Client: My target is a RelE/ParE family toxin from a Leptospira type II toxin-antitoxin system: MDSYPIRVKSSAESDILDAFSFYENQKTGLGSQYIFEIDKVFSRISKFPKIGKVVYKDFHQILTLKFPFRIFYKVDNHEVHIYAVIHQSREFQKLLRKKI

The starting binder is this nanobody: QVQLVESGGGLVQAGGSLRLSCAASGLFIRFYATAWFRRAPGKEREFVAAISALRDSTYYADSVKGRFTISRDHAKNTVSLQMNSLRPEDTAVYYCAAVFELSGGVLTRPSEYNYWGQGTRVTVSA

Predicted complex (target, then binder):
């Protein structure tokens, strides 16, 4: 089965570039390492679009390895649509605020 | 705010060479799929060449394959098109376009690109 095209929503583009800036400000080259990890996961999703577990309605989630981010995406019309790339700690903080 | 600015166009004799440059500001070009399109008078924009984000995989229209070379300079944040063995049929306005795309797919349609330069004119005389 051929790879699915990846379509990155503007919200996810912003997520990725914000995280890049954050890491690159901490250490030269760290932002680039983060981007290469994102690229590796995008390539896996493109080849195996159902690899991420379904976590809410039609959203799939998959984790990056070296950087603890969750990638949220949908598979629609033989395309992968990337909606968000969120640091795991921010996800936990958001979940805690909503459960109180 | 994103800007793409093309330069390097001009008048050249058939068989000659030109090098076009696309300078990006407001984005890191290495994270964007970037392409050159051209529009000859009375025609639609047509795909010329593309370079993928990160891995710099390149793709060419059949009409320019072997004559044109697309490349990226990460330090200067530019994408270039080296045009050799130019023909009168290469006469057009050349446009640089970019889109945030990391998967490395081939994007040959203008509708797939979000950011566009204003174009640089290339005229190839017989």
């Amino acid at each position: 089965m051929d790879s699915y095209p990846i379509r990155v929503k503007s919200s996810a583009e912003s997520d990725i570039l914000d995280a890049f800036s954050f890491y690159e400000n901490q250490k030269t080259g760290l932002g680039s390492q983060y981007i290469f990890e994102i690229d590796k996961v995008f390539s896996r999703i493109s080849k195996f679009p159902k690899i991420g577990k379904v976590v809410y309605k039609d959203f799939h989630q998959i984790l990056t390895l070296k950087f603890p981010f969750r990638i949220f995406y949908k598979v629609d019309n033989h395309e992968v649509h990337i909606y968000a790339v969120i640091h795991q700690s921010r996800e936990f903080q958001k979940l805690l605020r909503k459960k109180i | 705010q994103v800007q793409l600015v093309e330069s390097g166009g001009g008048l050249v004799q058939a068989g000659g060479s030109l090098r076009l440059s696309c300078a990006a500001s407001g984005l890191f070009i290495r994270f964007y799929a970037t392409a050159w399109f051209r529009r000859a008078p009375g025609k639609e924009r047509e795909f010329v060449a593309a370079i993928s984000a990160l891995r710099d995989s390149t793709y060419y229209a059949d009409s320019v394959k072997g004559r044109f070379t697309i490349s990226r300079d990460h330090a200067k944040n530019t994408v270039s098109l080296q045009m050799n063995s130019l023909r009168p049929e290469d006469t057009a306005v050349y446009y640089c376009a970019a889109v945030f795309e990391l998967s490395g797919g081939v994007l040959t349609r203008p509708s797939e690109y979000n950011y566009w330069g204003q174009g640089t004119r290339v005229t190839v005389s017989a």

What does the site look like?

Consultant: The target's helices supply hydrophobic I16, L17, F20, I35, F36 and I38, acidic E13 and D39, and polar S32 and S43. A strand adds R7 and V8. All structures and outcomes here are computed predictions, not experimental measurements. Numbering runs sequentially along each chain, without an antibody scheme.

Client: What does E101Q do in the binder's CDR3?

Consultant: Computed binding goes up sharply. The starting nanobody cannot be placed reliably on the target, whereas this variant can, with Q101 just grazing target I6. Glutamine keeps glutamate's size but drops its charge, so the gain may owe more to removing an unfavorable charge than to that faint contact. This variant becomes the incumbent, the design on which further mutations are made.

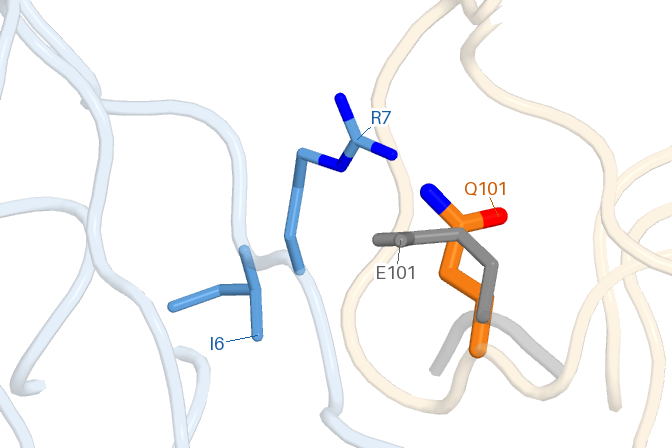
E101Q is shown near target I6 and R7, with the old side chain gray, the new one orange and target residues blue. These views use one predicted model apiece and draw its polar contacts as dashes; the discussion ignores those that don't recur across predictions.

Client: How about F28L/R55E/S57R/Q101E, across all three CDRs?

Consultant: The predicted effect is strongly negative. In the incumbent, R55 forms a salt bridge with target D39, while binder F28 and S57 make no lasting contact. The variant has no dependable placement. Restoring the original glutamate at 101 is a plausible cause, though the other mutations may contribute.

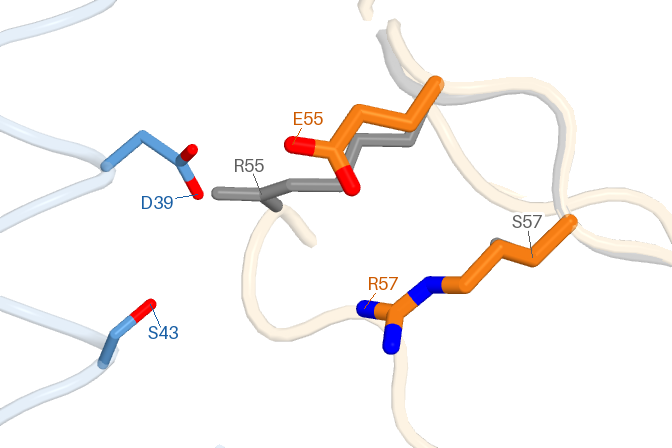
R55E and S57R are overlaid on the incumbent's pose, with target D39 and S43.

Client: And Y32K alone, in CDR1?

Consultant: It is predicted to be highly deleterious. Binder Y32 both hydrogen-bonds to target E13 and rests against it, and with lysine no clear binding mode emerges. Lysine could in principle pair with glutamate, but charge seems a poor substitute for the tyrosine's ring and hydroxyl.

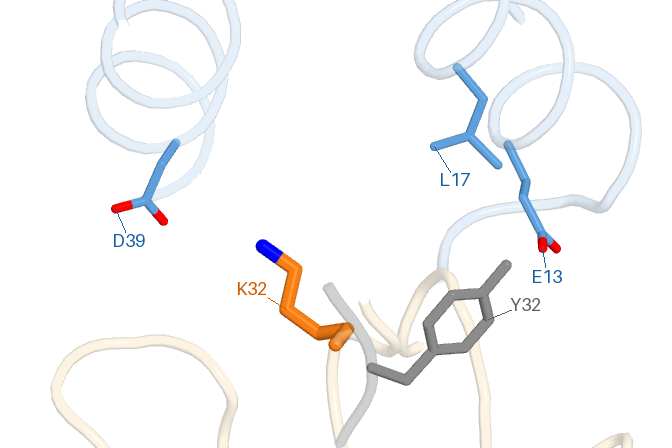
Y32K is overlaid on the incumbent's pose, with target E13, L17 and D39.

Client: What happens with F28K/I29V/R55E/L107P?

Consultant: Together they are predicted to stabilize the complex, and all four carry forward. CDR1 positions 28 and 29 have no persistent contact before or after. R55E in CDR2 gives up the salt bridge to target D39, and P107 in CDR3 newly brushes target R7.

Elsewhere, binder S103 trades its packing against target F42 for a hydrogen bond to D39, and binder L102 loses contact with target I38. CDR3 may be settling differently, but no single mutation can take the credit. The old salt bridge is evidently dispensable in this combination.

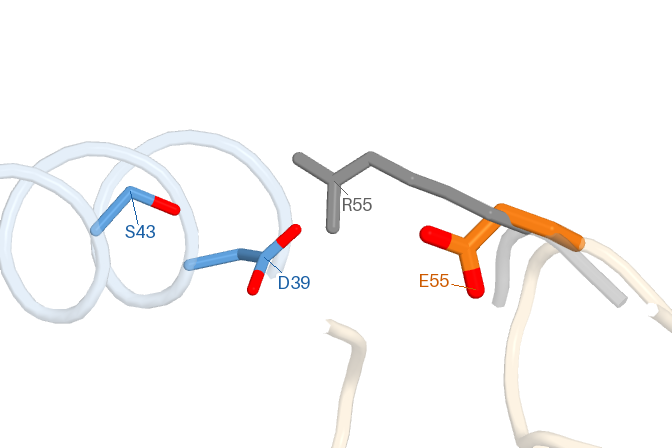
R55E is shown with target D39 and S43.

Client: Does E112D in CDR3 change anything?

Consultant: It is predicted to be neutral, so the incumbent keeps E112. Either acid forms a salt bridge with target R7. The shorter aspartate also avoids a close approach to the like-charged target E79, but that brings no evident advantage.

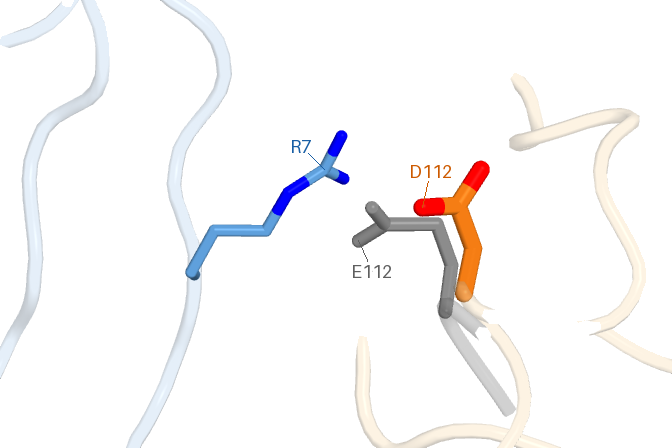
E112D is shown with target R7.

Client: What about F100I, in the same loop?

Consultant: That is expected to reduce affinity greatly. Binder F100 nestles against target V8, E13, I16 and L17, and the isoleucine variant cannot be positioned with confidence. Isoleucine is hydrophobic too, but its smaller, branched side chain probably cannot cover the surface that the flat ring does.

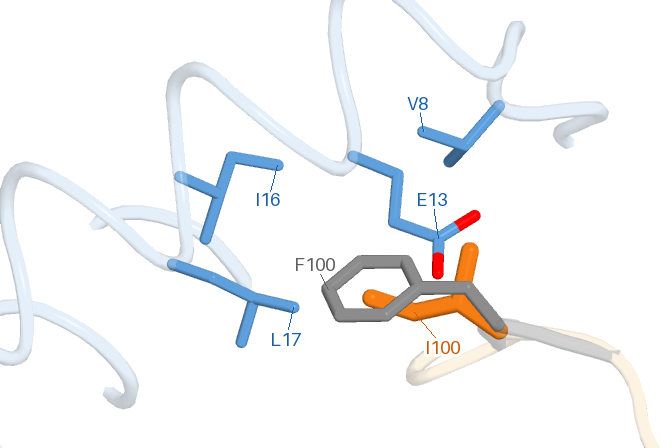
F100I is overlaid on the incumbent's pose, among target V8, E13, I16 and L17.

Client: How does F31W/L54K/S103Y/Y115K fare?

Consultant: Computed binding goes down steeply, although the new contacts look reasonable. In CDR1, W31 keeps the phenylalanine's contacts with target L17 and F20 but loses I35. In CDR2, K54 replaces packing against target I35 and D39 with a salt bridge to D39.

In CDR3, Y103 exchanges the hydrogen bond to target D39 for packing against F42, S43 and S46, and K115 turns a hydrogen bond to target E13 into a salt bridge. Binder N114 also gains a hydrogen bond to target S10. Perhaps these gains fail to repay the lost cover over I35, since charged groups must shed water to pair up. The individual effects cannot be separated.

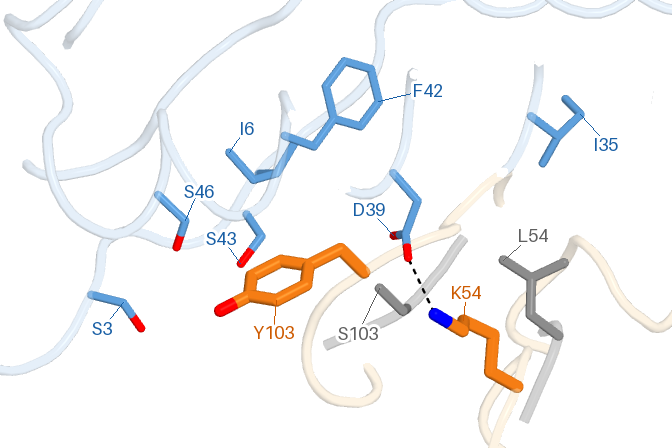
S103Y and L54K are shown with target residues including I35, D39, F42, S43 and S46.

Client: And F31L/Y32R/L54I/S103D?

Consultant: This set is predicted to destabilize the complex severely, leaving no trustworthy arrangement. It alters binder F31 and L54, which both lie against target I35, along with the hydrogen-bonding Y32 and S103. An aspartate at 103 could repel target D39, and position 32 again loses its ring, but either explanation is only an inference.

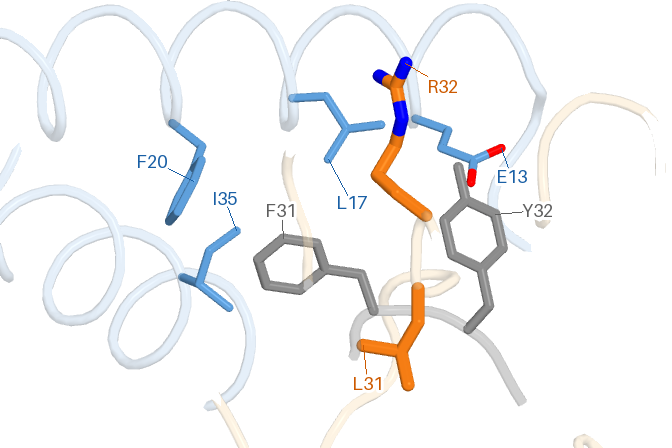
F31L and Y32R are shown with target E13, L17, F20 and I35.

Client: What is the effect of R30F in CDR1?

Consultant: The predicted effect is negative. Binder R30 hydrogen-bonds to target S32, while phenylalanine finds no lasting partner. Its ring has no equivalent donor, so this position appears to benefit from a long polar side chain. R30 stays.

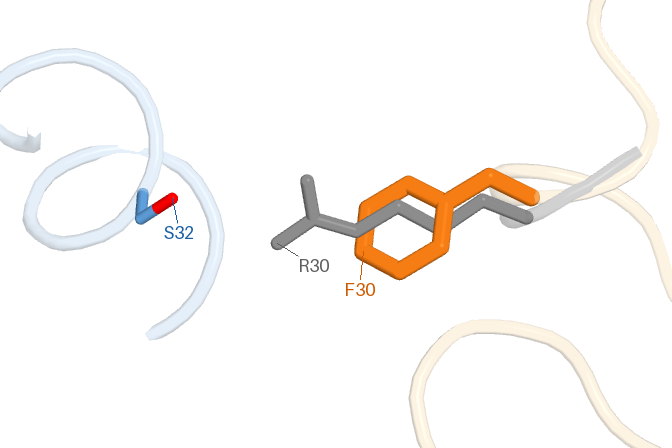
R30F is shown with target S32.

Client: What about L102H in CDR3?

Consultant: It is expected to reduce affinity substantially. Binder L102 lies against target I35, D39 and F42, and with histidine the nanobody's placement becomes uncertain. A rigid, polar ring probably suits this largely hydrophobic patch less well than leucine, even with an acid nearby.

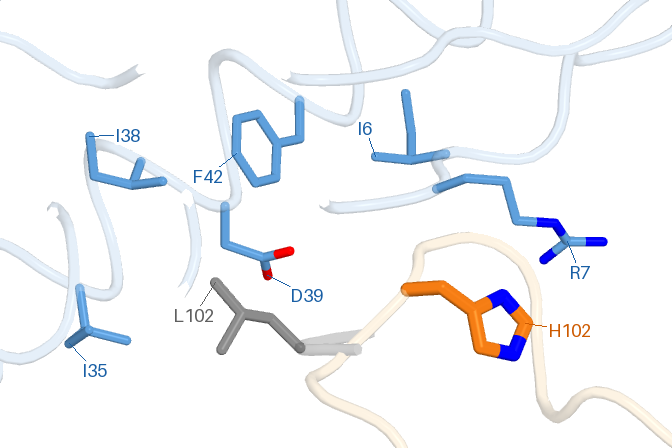
L102H is overlaid on the incumbent's pose, with target residues including I35, I38, D39 and F42.

Client: Suppose the mutations are Y32M/L54E/F100Y/Q101M?

Consultant: Computed binding goes far down, and no convincing complex forms. Y32M removes the group that hydrogen-bonds to target E13, L54E puts an acid where leucine meets target I35 and D39, and F100Y adds a hydroxyl in mostly nonpolar surroundings. Binder Q101 only skims target I6 and R7. Several causes are plausible, and none is isolated.

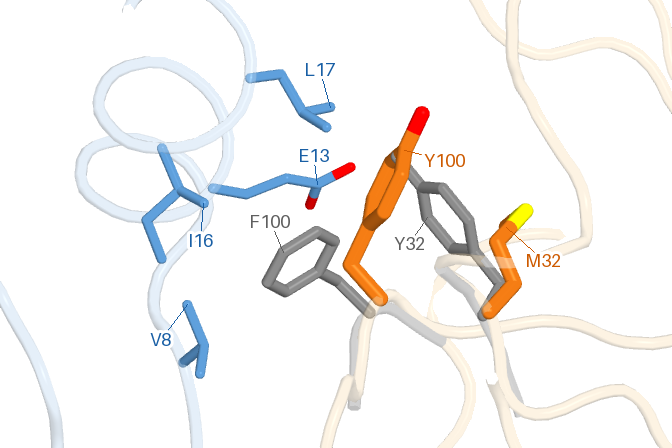
F100Y and Y32M are overlaid on the incumbent's pose, with target V8, E13, I16 and L17.

Client: And G105P in CDR3?

Consultant: It is predicted to be beneficial, and this variant becomes the incumbent. Neither glycine nor proline makes sustained contact with the target, so direct contacts do not explain the gain. Proline restricts the backbone and may hold the loop in a useful shape. Binder E112 also no longer sits close to target E79, though the same relief gives no evident benefit with E112D.

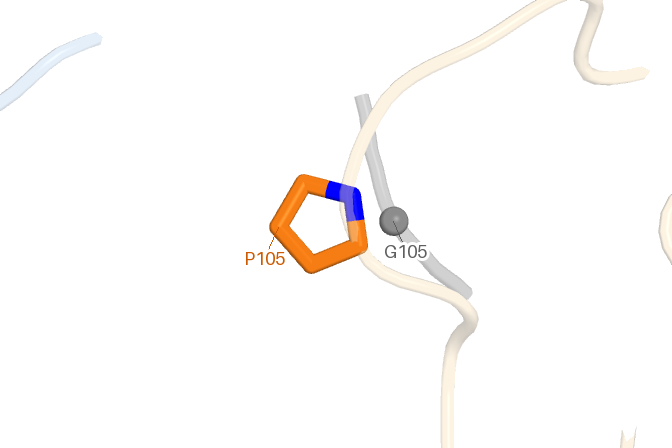
G105P is shown, with no target residue near enough to draw.

Client: What does L54D in CDR2 do by itself?

Consultant: The predicted effect is strongly negative. Binder L54 fits against target I35, F36 and D39, whereas aspartate holds no steady contact and the nanobody shifts on the target. Lost hydrophobic packing is a likely reason, perhaps compounded by repulsion from D39.

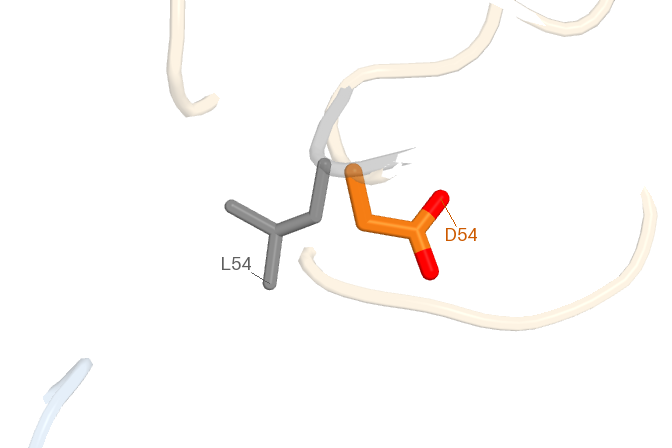
L54D is shown with the incumbent laid onto the variant's pose and no target residue near enough to draw.

Client: How about K28N/F100L/L102Y/S103N?

Consultant: That combination is predicted to be very deleterious, with no reliable docking. Binder K28 only grazes target F20, but the CDR3 residues are more involved: F100 covers the patch around target I16, L102 meets target I35 and D39, and S103 hydrogen-bonds to that aspartate. Losing the ring at 100 echoes F100I, though bulkier residues at 102 and 103 could also interfere.

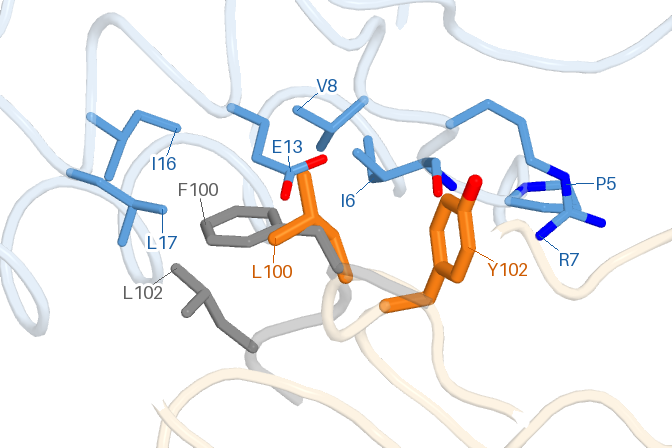
F100L and L102Y are overlaid on the incumbent's pose, with target residues including V8, E13, I16 and L17.

Client: What comes of F31D/Y32I/F100Y/E112L?

Consultant: It is predicted to destabilize the complex greatly, and the binding geometry is unresolved. F31D brings a charge to the position facing hydrophobic target L17, F20 and I35. Binder I32 cannot keep the side-chain hydrogen bond to target E13, nor binder L112 the salt bridge to target R7. With F100Y present too, the blame cannot be apportioned.

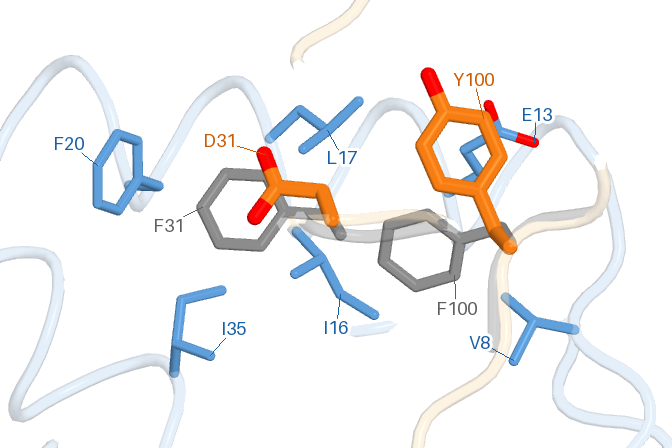
F100Y and F31D are overlaid on the incumbent's pose, with target V8, E13, I16, L17, F20 and I35.

Client: And F100R on its own?

Consultant: Computed binding goes down heavily, and the variant has no well-defined position. Arginine might seem a partner for target E13, but binder F100 also contacts target V8, I16 and L17. A flexible, charged side chain is probably a poor match for those nonpolar neighbors.

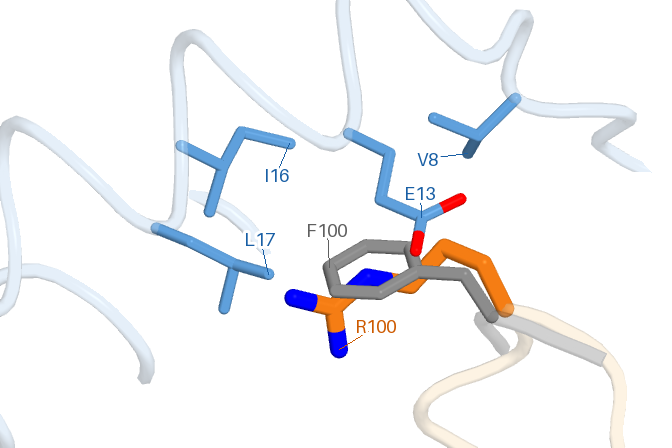
F100R is overlaid on the incumbent's pose, among target V8, E13, I16 and L17.

Client: Which design comes out best overall?

Consultant: The incumbent carrying F28K/I29V/R55E/E101Q/G105P/L107P, a set expected to enhance affinity greatly over the start. Its interface is confidently modelled, and its sequence is: QVQLVESGGGLVQAGGSLRLSCAASGLKVRFYATAWFRRAPGKEREFVAAISALEDSTYYADSVKGRFTISRDHAKNTVSLQMNSLRPEDTAVYYCAAVFQLSGPVPTRPSEYNYWGQGTRVTVSA

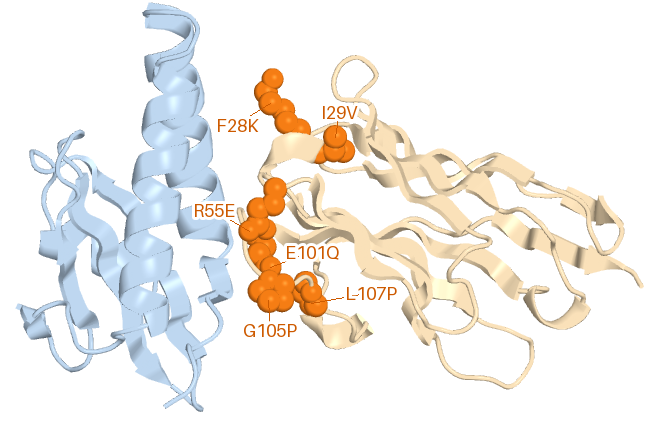
The whole final complex has the target in pale blue, the binder in pale orange and the side chains that differ from the start as orange spheres.

Client: So what does this target want from a binder?

Consultant: The predictions favor hydrophobic cover bordered by polar contacts. Binder F100 supplies an aromatic ring for target V8, I16 and L17, and binder F31 another for target L17, F20 and I35. The binder's leucines at 54 and 102 sit against target I35 and D39. Around them, binder Y32 and Y115 hydrogen-bond to target E13, S103 to target D39, and R30 to target S32, while either acid at 112 can pair with target R7. Single mutations support keeping R30, Y32, L54, F100 and L102; the case for F31, S103 and Y115 rests on contacts and combined changes.

The predictions also favor glutamine over glutamate at binder position 101 and proline over glycine at 105, despite little or no direct contact. They disfavor giving up the ring at 100, and replacing packed side chains with charged or polar ones, even where a nearby target acid seems to invite a salt bridge.